# Nanobody design against a Lactonifactor 5-carboxymethyl-2-hydroxymuconate isomerase

Target, possibly one domain of the isomerase: MTVTERYIILFTCIEDQAFGVQEAEMFWRIAADEVYENTGVYISAMICEHKLICGEMLGCKMDERCVQIVCVRNPSEFHSREVYFELLKRILVKVKKQMKNPKAAFTAEQIEFTYFNSVNETDTL

Starting nanobody: QVQLQESGGGLVQAGGSLRLSCAASGSISSNFFMGWYRQAPGKQRELVAVIALGFIFYADSVKGRFTISRDNAKNTVYLQMDSLRPEDTAVYYCNAERAGGNARQYWGQGTQVTVSS

The two are predicted to dock like this:
């Protein structure tokens, strides 16, 4: 087990309701490809949709969609936490702008990480 | 295999300048992240600056005072340190990291920078 970081990004209050997970995926691919061409590092992401449940008395719209993006730094692909985070921020700035600057929450957490190859390995946890 | 050798450290008065050099021997390509970390006594090693193709980063504490550059023909990375402060006193380490699977880091042995008031 190796200690690494998991980053969770939530985009909420997306002005154009036509923007959802499909659009976020396309914008992410474009930005991540650009970073890869410039640096050789590809920042992978998992993307899904959530409904935000937040009371209207707090200024929220009922049943507003949000997009969640999850990134985990694979330490065997890149060692520097600080450099990885800067590349991630560059991608996020571009994606947020393309989605018309929705509100964003950004969280980071420390996790234990193990990678299992899909081919011919018997790994022990 | 890559070996890294730092030079250019020394004693300087506050407000002065130093230029660090890191010469790499072995196979270094333009897709390596090369940079500088520093470690002051009793503190953890911290990233100072890093350069790669199409990417430069500086720690907030050195922005506007330090400049990283790279000469690929000489396999050498430089750190120009201007407006030095006593808190810049540390051992400065050169680092190289290749991006991609089975990433490896390489470290120099370090060069002392001492900034007197």
């Amino acid at each position: 087990m190796t200690v690494t970081e998991r980053y969770i990004i939530l985009f909420t209050c997306i002005e154009d309701q036509a923007f959802g997970v499909q659009e976020a995926e396309m914008f992410w691919r474009i930005a991540a490809d650009e970073v890869y061409e410039n640096t050789g590092v590809y920042i992978s992401a998992m993307i899904c949709e959530h409904k935000l449940i937040c009371g209207e008395m707090l200024g929220c719209k009922m049943d507003e969609r949000c997009v969640q993006i999850v990134c985990v730094r694979n330490p065997s692909e890149f060692h520097s936490r600080e450099v990885y985070f800067e590349l991630l921020k560059r991608i996020l700035v571009k994606v947020k702008k393309q989605m018309k600057n929705p509100k964003a929450a950004f969280t980071a957490e420390q996790i234990e990480f193990t990678y299992f190859n899909s081919v011919n390995e018997t790994d022990t946890l | 295999q890559v070996q890294l050798q730092e030079s250019g450290g020394g004693l300087v008065q506050a407000g002065g300048s130093l230029r660090l050099s890191c010469a790499a021997s072995g196979s270094i390509s333009s897709n390596f992240f090369m940079g500088w970390y520093r470690q002051a006594p009793g503190k953890q090693r911290e990233l100072v600056a890093v350069i790669a193709l199409g990417f430069i980063f500086y720690a907030d504490s050195v922005k506007g005072r330090f400049t990283i550059s790279r000469d690929n023909a000489k396999n050498t990375v430089y750190l120009q340190m201007d407006s030095l402060r006593p808190e810049d006193t540390a051992v400065y380490y050169c680092n190289a990291e290749r991006a991609g699977g089975n990433a490896r880091q390489y470290w120099g042995q370090g060069t002392q920078v001492t900034v007197s008031s």

The target site comprised helical residues (37–39, 82, 83, 86, 87 and 90) and loop residues (40, 41 and 76–80). Numbering is sequential along each chain rather than by an antibody scheme, and all changes were in the binder. Every structure and outcome here was computed, not measured in a laboratory.

## 1. p.Gly54Asn and p.Phe55Leu

In CDR2, Gly54 grazed target Asn38 and Arg90, while Phe55 packed against target Thr39, Leu87 and Arg90. The predicted outcome was no real change in binding, and the starting design stayed. Asn54 formed a backbone hydrogen bond with target Asn38. Leu55 lost target Leu87 but kept Thr39 and Arg90, so a smaller hydrophobic residue may suffice.

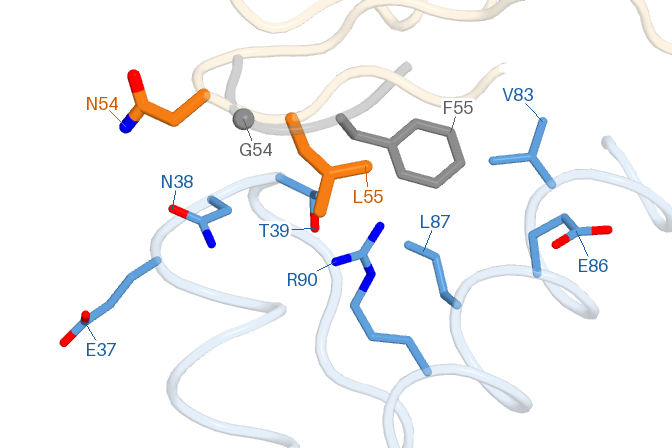
p.Gly54Asn and p.Phe55Leu near target Asn38, Thr39, Leu87 and Arg90, with old side chains gray, new ones orange and target residues blue. These views use one predicted model apiece and draw its polar contacts as dashes; the discussion ignores those that don't recur across predictions.

## 2. p.Leu53Lys and p.Gly101Ala

Leu53 (CDR2) brushed target Asn38 and Thr39, and Gly101 (CDR3) brushed target Ser76 and Glu77. This mutant was predicted to bind more strongly and became the best design so far. Contacts remained faint, but Lys53 lay near target Glu37, suggesting charge attraction. Ala101 may also have stiffened its loop.

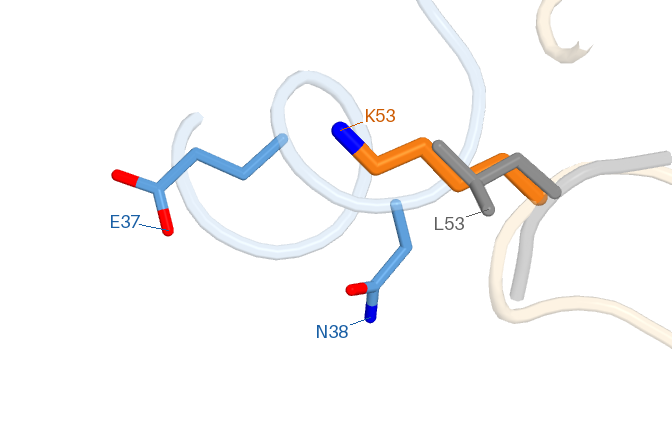
p.Leu53Lys beside target Glu37 and Asn38.

## 3. p.Phe55Ala and p.Glu97Leu

Phe55 rested on the target helices. Glu97 (CDR3) packed against target Phe78 and His79 and hydrogen-bonded to the backbone of His79 and Ser80. The modelled effect on engagement was a large loss, with no reliable placement of the binder. Alanine offers little packing surface and leucine's side chain cannot hydrogen-bond, so either could have been responsible.

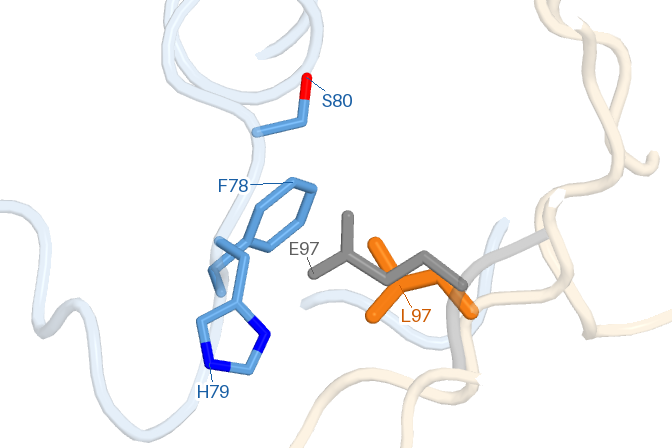
p.Glu97Leu with target Phe78, His79 and Ser80.

## 4. p.Lys53Ser and p.Gly100Asn

Lys53 lightly touched target Glu37 and Asn38, and Gly100 (CDR3) shared a backbone hydrogen bond with target Glu77. The outcome was a predicted loss of binding. Asn100 kept that bond and Ser53 made little contact, so removing the positive charge near target Glu37 was one possible cause.

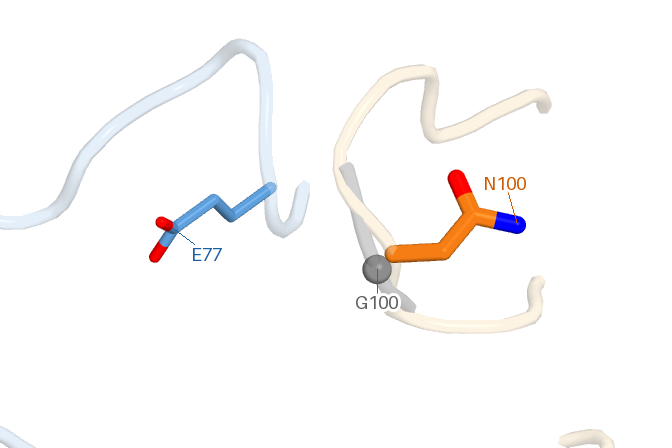
p.Gly100Asn beside target Glu77.

## 5. p.Gly100Tyr and p.Gln105Ser

Gly100 bonded to the backbone of target Glu77, and Gln105 (CDR3) leaned on target His79. This mutant was expected to bind about as strongly as the best design so far and was not kept. Tyr100 added packing against target Val41 and Glu77 and a hydrogen bond to the Tyr42 backbone. Ser105 still touched target His79. The extra contacts brought no net benefit.

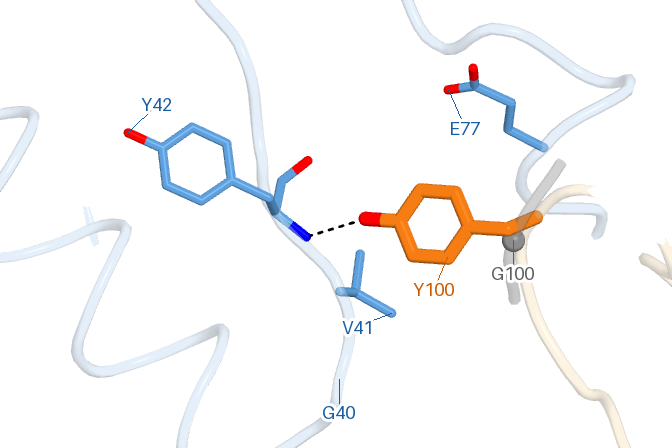
p.Gly100Tyr among target Val41, Tyr42 and Glu77.

## 6. p.Gly54Lys and p.Ala99Pro

Gly54 only skimmed target Asn38, while Ala99 (CDR3) packed against target Phe78. Modelled engagement improved, and both changes were carried forward. Lys54 packed against target Asn38 and bonded to its backbone. Pro99 reached both Val41 and Phe78 of the target, plausibly covering this hydrophobic patch while restraining CDR3.

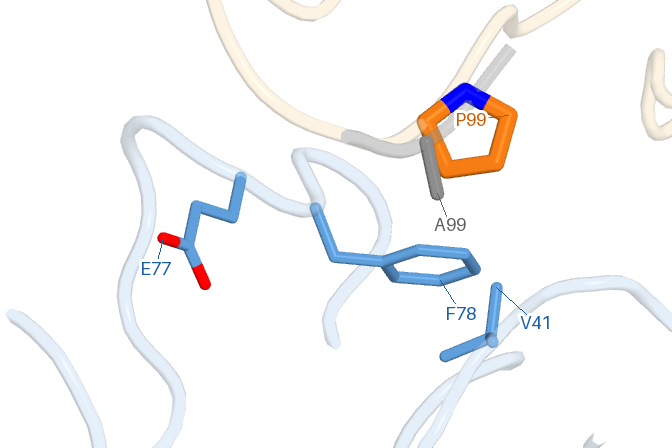
p.Ala99Pro with target Val41, Glu77 and Phe78.

## 7. p.Phe55Val and p.Ile56Gln

Phe55 spanned target Thr39, Leu87 and Arg90, and the backbone of Ile56 (CDR2) hydrogen-bonded to that arginine. The computed outcome was a loss of binding. Val55 packed only against target Asn38 and Thr39, and Gln56 lost the hydrogen bond. A loosened hold on target Arg90 probably contributed.

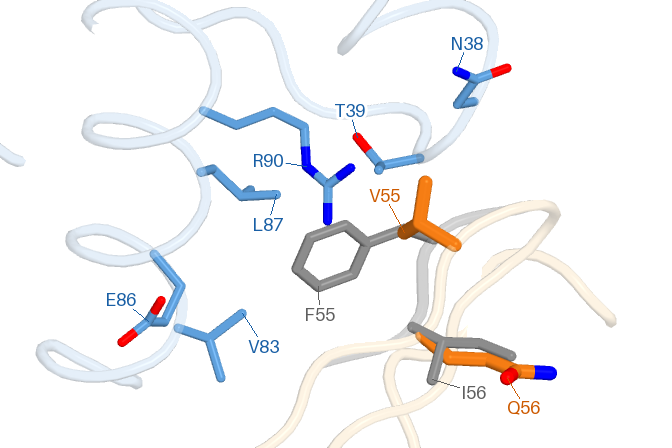
p.Phe55Val and p.Ile56Gln near target Asn38, Thr39, Leu87 and Arg90.

## 8. p.Phe55Tyr and p.Pro99Lys

Phe55 lay against the target helices, and Pro99 against target Val41 and Phe78. This mutant was predicted to bind far more weakly. Tyr55 retained the ring's contacts, but the bond from Ile56 to target Arg90 disappeared. Lys99 bonded to the backbone of target Thr39 and left Phe78. Either the added hydroxyl or the charged chain may have suited its hydrophobic surroundings poorly.

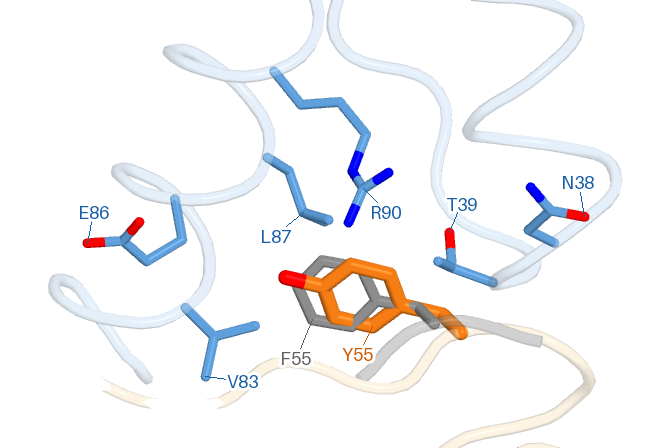
p.Phe55Tyr among target Asn38, Thr39, Leu87 and Arg90.

## 9. p.Lys53Met and p.Lys54Gly

Both lysines packed against target Asn38, with Lys53 also reaching Thr39. The predicted effect on engagement was a loss. Gly54 kept the backbone bond to target Asn38, but neither new residue packed appreciably. Losing two positive charges near target Glu37 may also have mattered.

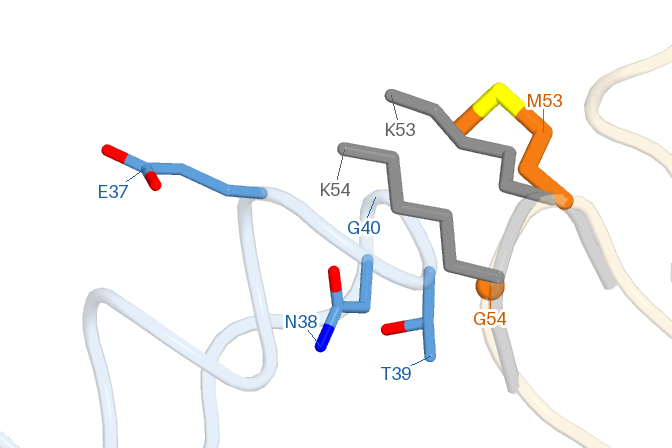
p.Lys53Met and p.Lys54Gly beside target Glu37, Asn38 and Thr39.

## 10. p.Phe33Pro and p.Arg104Glu

Phe33 (CDR1) touched target Thr39, Val41, Phe78, Val83 and Leu87, whereas Arg104 (CDR3) hardly reached target His79. The outcome was a predicted gain in binding, making this the best design so far.

Pro33 retained only target Phe78, and Glu104 stayed peripheral. However, binder Asn31 bonded to the backbone of target Glu37, while binder Phe32 and Ala52 met target Gly40 and Thr39, respectively. Some contacts elsewhere were lost, including Lys54's backbone bond. Removing the bulky ring may have let the loops resettle, though neither change was tested alone.

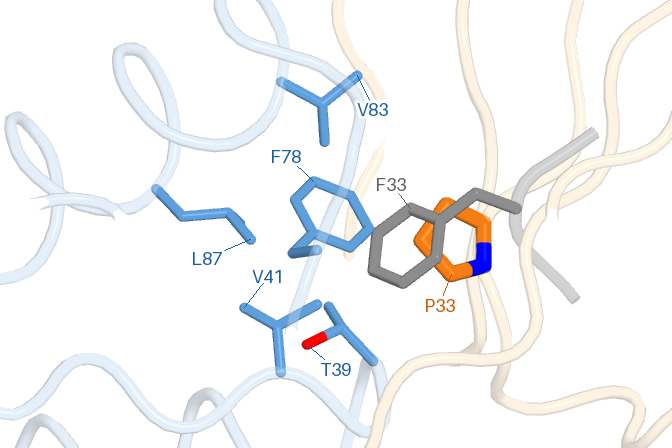
p.Phe33Pro with target Thr39, Val41, Phe78, Val83 and Leu87.

## 11. p.Ala52His and p.Gly100His

Ala52 (CDR2) sat against target Thr39, and Gly100 bonded to target Glu77. This mutant was predicted to bind much more weakly and had no dependable pose. Since position 100 had earlier accommodated tyrosine, crowding at 52 was a plausible cause.

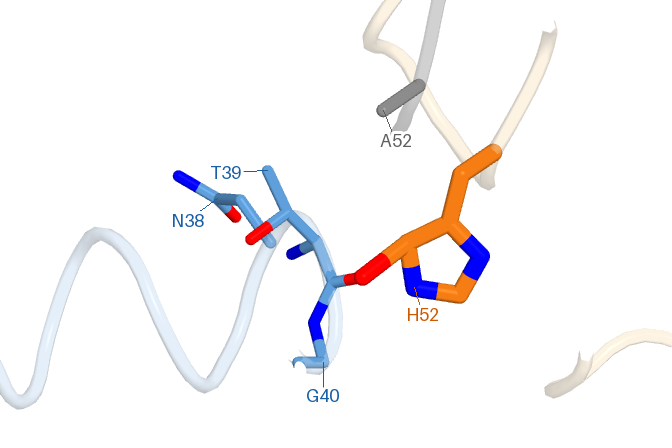
p.Ala52His near target Asn38, Thr39 and Gly40.

## 12. p.Phe57Ala and p.Pro99Arg

Phe57 (CDR2) packed against target Glu86, and Pro99 against target Gly40, Val41 and Phe78. Modelled engagement fell sharply. Ala57 still touched target Glu86, but Arg99 left Val41 and Phe78 for Gly40. The hydrogen bonds from binder Asn31 and Gly100 also vanished, suggesting that the long, charged side chain disturbed the loops.

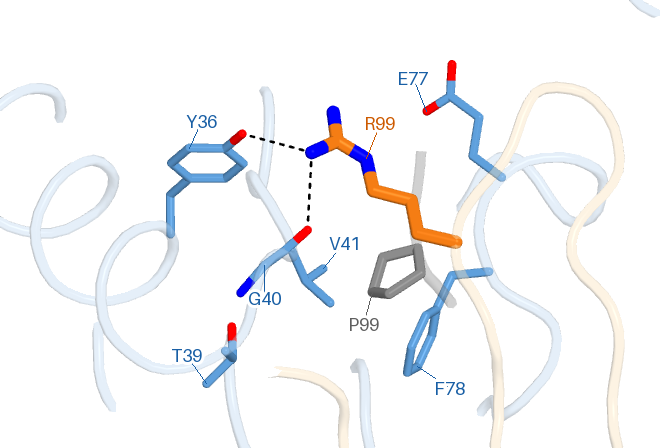
p.Pro99Arg near target Gly40, Val41, Glu77 and Phe78.

## 13. p.Ile56Gln and p.Glu97Tyr

Ile56's backbone bonded to target Arg90, while Glu97 held target His79 and Ser80 through hydrogen bonds. The predicted outcome was a severe loss of binding, without a credible pose. Gln56 had allowed a pose in mutant 7, so suspicion fell on Tyr97, which is bulkier than glutamate and lacks its carboxylate.

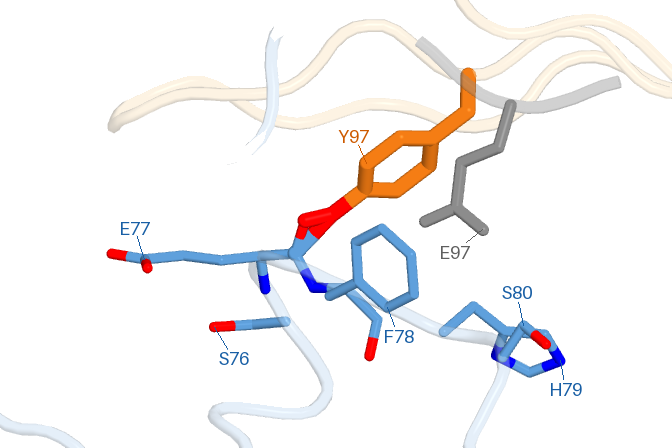
p.Glu97Tyr beside target Phe78, His79 and Ser80.

## 14. p.Gly100Thr and p.Glu104Val

Gly100 shared its backbone bond with target Glu77, and Glu104 grazed target His79. This mutant was expected to bind more weakly than the best design so far. Both contacts persisted, leaving the decline unexplained.

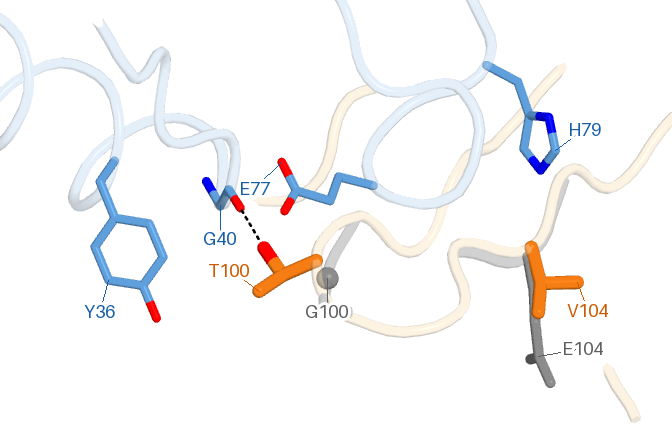
p.Gly100Thr and p.Glu104Val near target Glu77 and His79.

## 15. p.Gly100Lys and p.Asn102Leu

Gly100 bonded to target Glu77, and Asn102 (CDR3) brushed target Ser76. The computed effect on engagement was a large loss. The contacts were unchanged and offered no explanation. Lys100 formed no salt bridge with target Glu77 despite its charge.

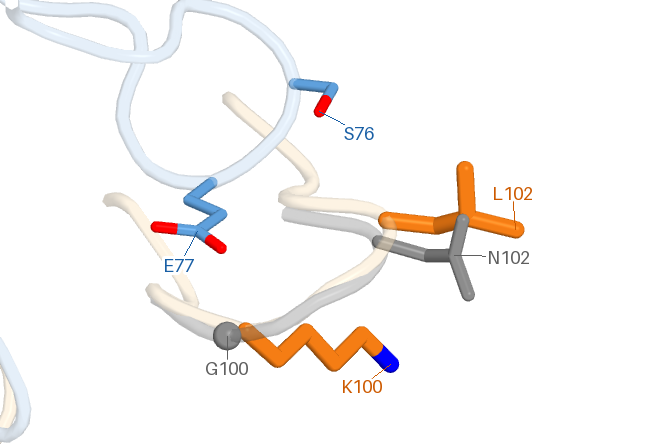
p.Gly100Lys and p.Asn102Leu beside target Ser76 and Glu77.

## 16. p.Lys53Asp and p.Glu97Ser

Lys53 packed against target Asn38 and bonded to its backbone, while Glu97 gripped the target's His79–Ser80 loop. The outcome was a steep predicted loss of binding, with no trustworthy pose. Asp53 might have repelled target Glu37, and Ser97 was probably too short to replace the glutamate's bonds.

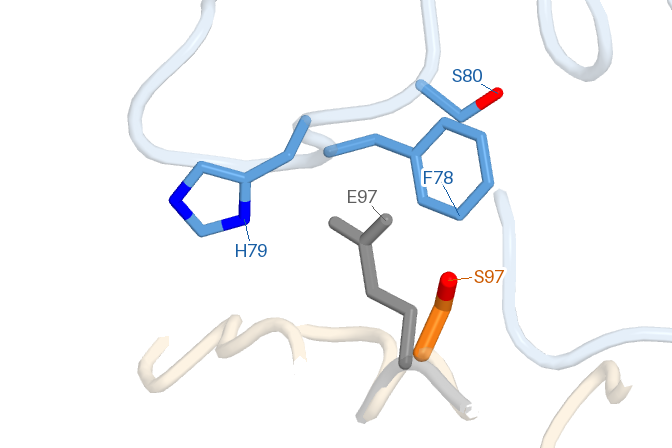
p.Glu97Ser, laid onto the earlier design's pose, with target Phe78, His79 and Ser80.

## 17. p.Pro33Ile and p.Lys54Arg

Pro33 touched target Phe78, and Lys54 touched target Asn38. This mutant was predicted to bind about as strongly as the best design so far and was not kept. Ile33 added target Thr39, and Arg54 formed a salt bridge with target Glu37 and hydrogen bonds with Asn38. Contacts lost by binder Asn31, Phe32 and Lys53 may have offset these gains.

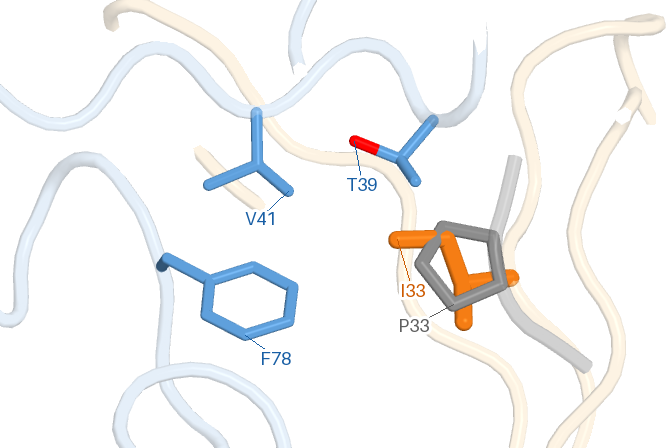
p.Pro33Ile with target Thr39, Val41 and Phe78.

## The resulting design

Mutant 10 was best overall, carrying p.Phe33Pro, p.Leu53Lys, p.Gly54Lys, p.Ala99Pro, p.Gly101Ala and p.Arg104Glu. It was predicted to bind far better than the starting nanobody, with moderate confidence in the interface.

Final sequence: QVQLQESGGGLVQAGGSLRLSCAASGSISSNFPMGWYRQAPGKQRELVAVIAKKFIFYADSVKGRFTISRDNAKNTVYLQMDSLRPEDTAVYYCNAERPGANAEQYWGQGTQVTVSS

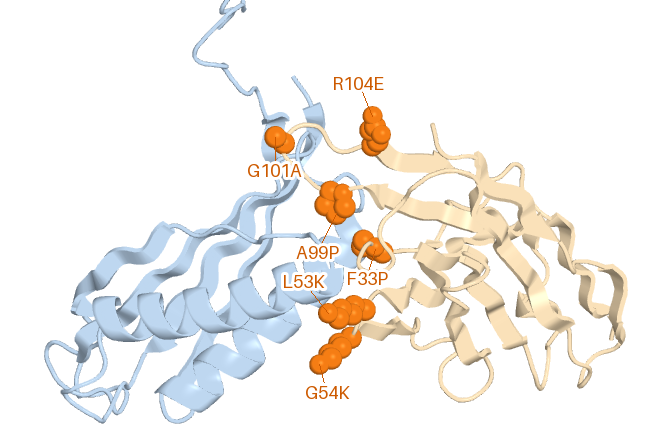
The final complex, with the target pale blue, the binder pale orange and side chains differing from the start as orange spheres.

## What this target wants

Changes came in pairs, so preferences at single positions remain inferences. Along the target's 76–80 loop, the predictions favored binder Glu97 hydrogen-bonding to His79 and Ser80, with binder Gly100 and Ala103 pairing with the loop's backbone. They also favored a compact, nonpolar residue such as proline at binder position 99, against target Val41 and Phe78.

On the helices, they favored a sizeable hydrophobic residue at binder position 55 that reached target Thr39 and Arg90, supported by the backbone bond from Ile56. Positive side chains suited binder positions 53 and 54, near target Glu37 and Asn38. Small Ala52 and, alongside Glu104, Pro33 completed the favored arrangement.

The predictions argued against replacing Glu97, putting long charged residues at 99, removing the positive charge at 53, enlarging 52, or using alanine, valine or tyrosine at 55. No mutant that replaced Gly100 improved predicted binding, even when it added contacts.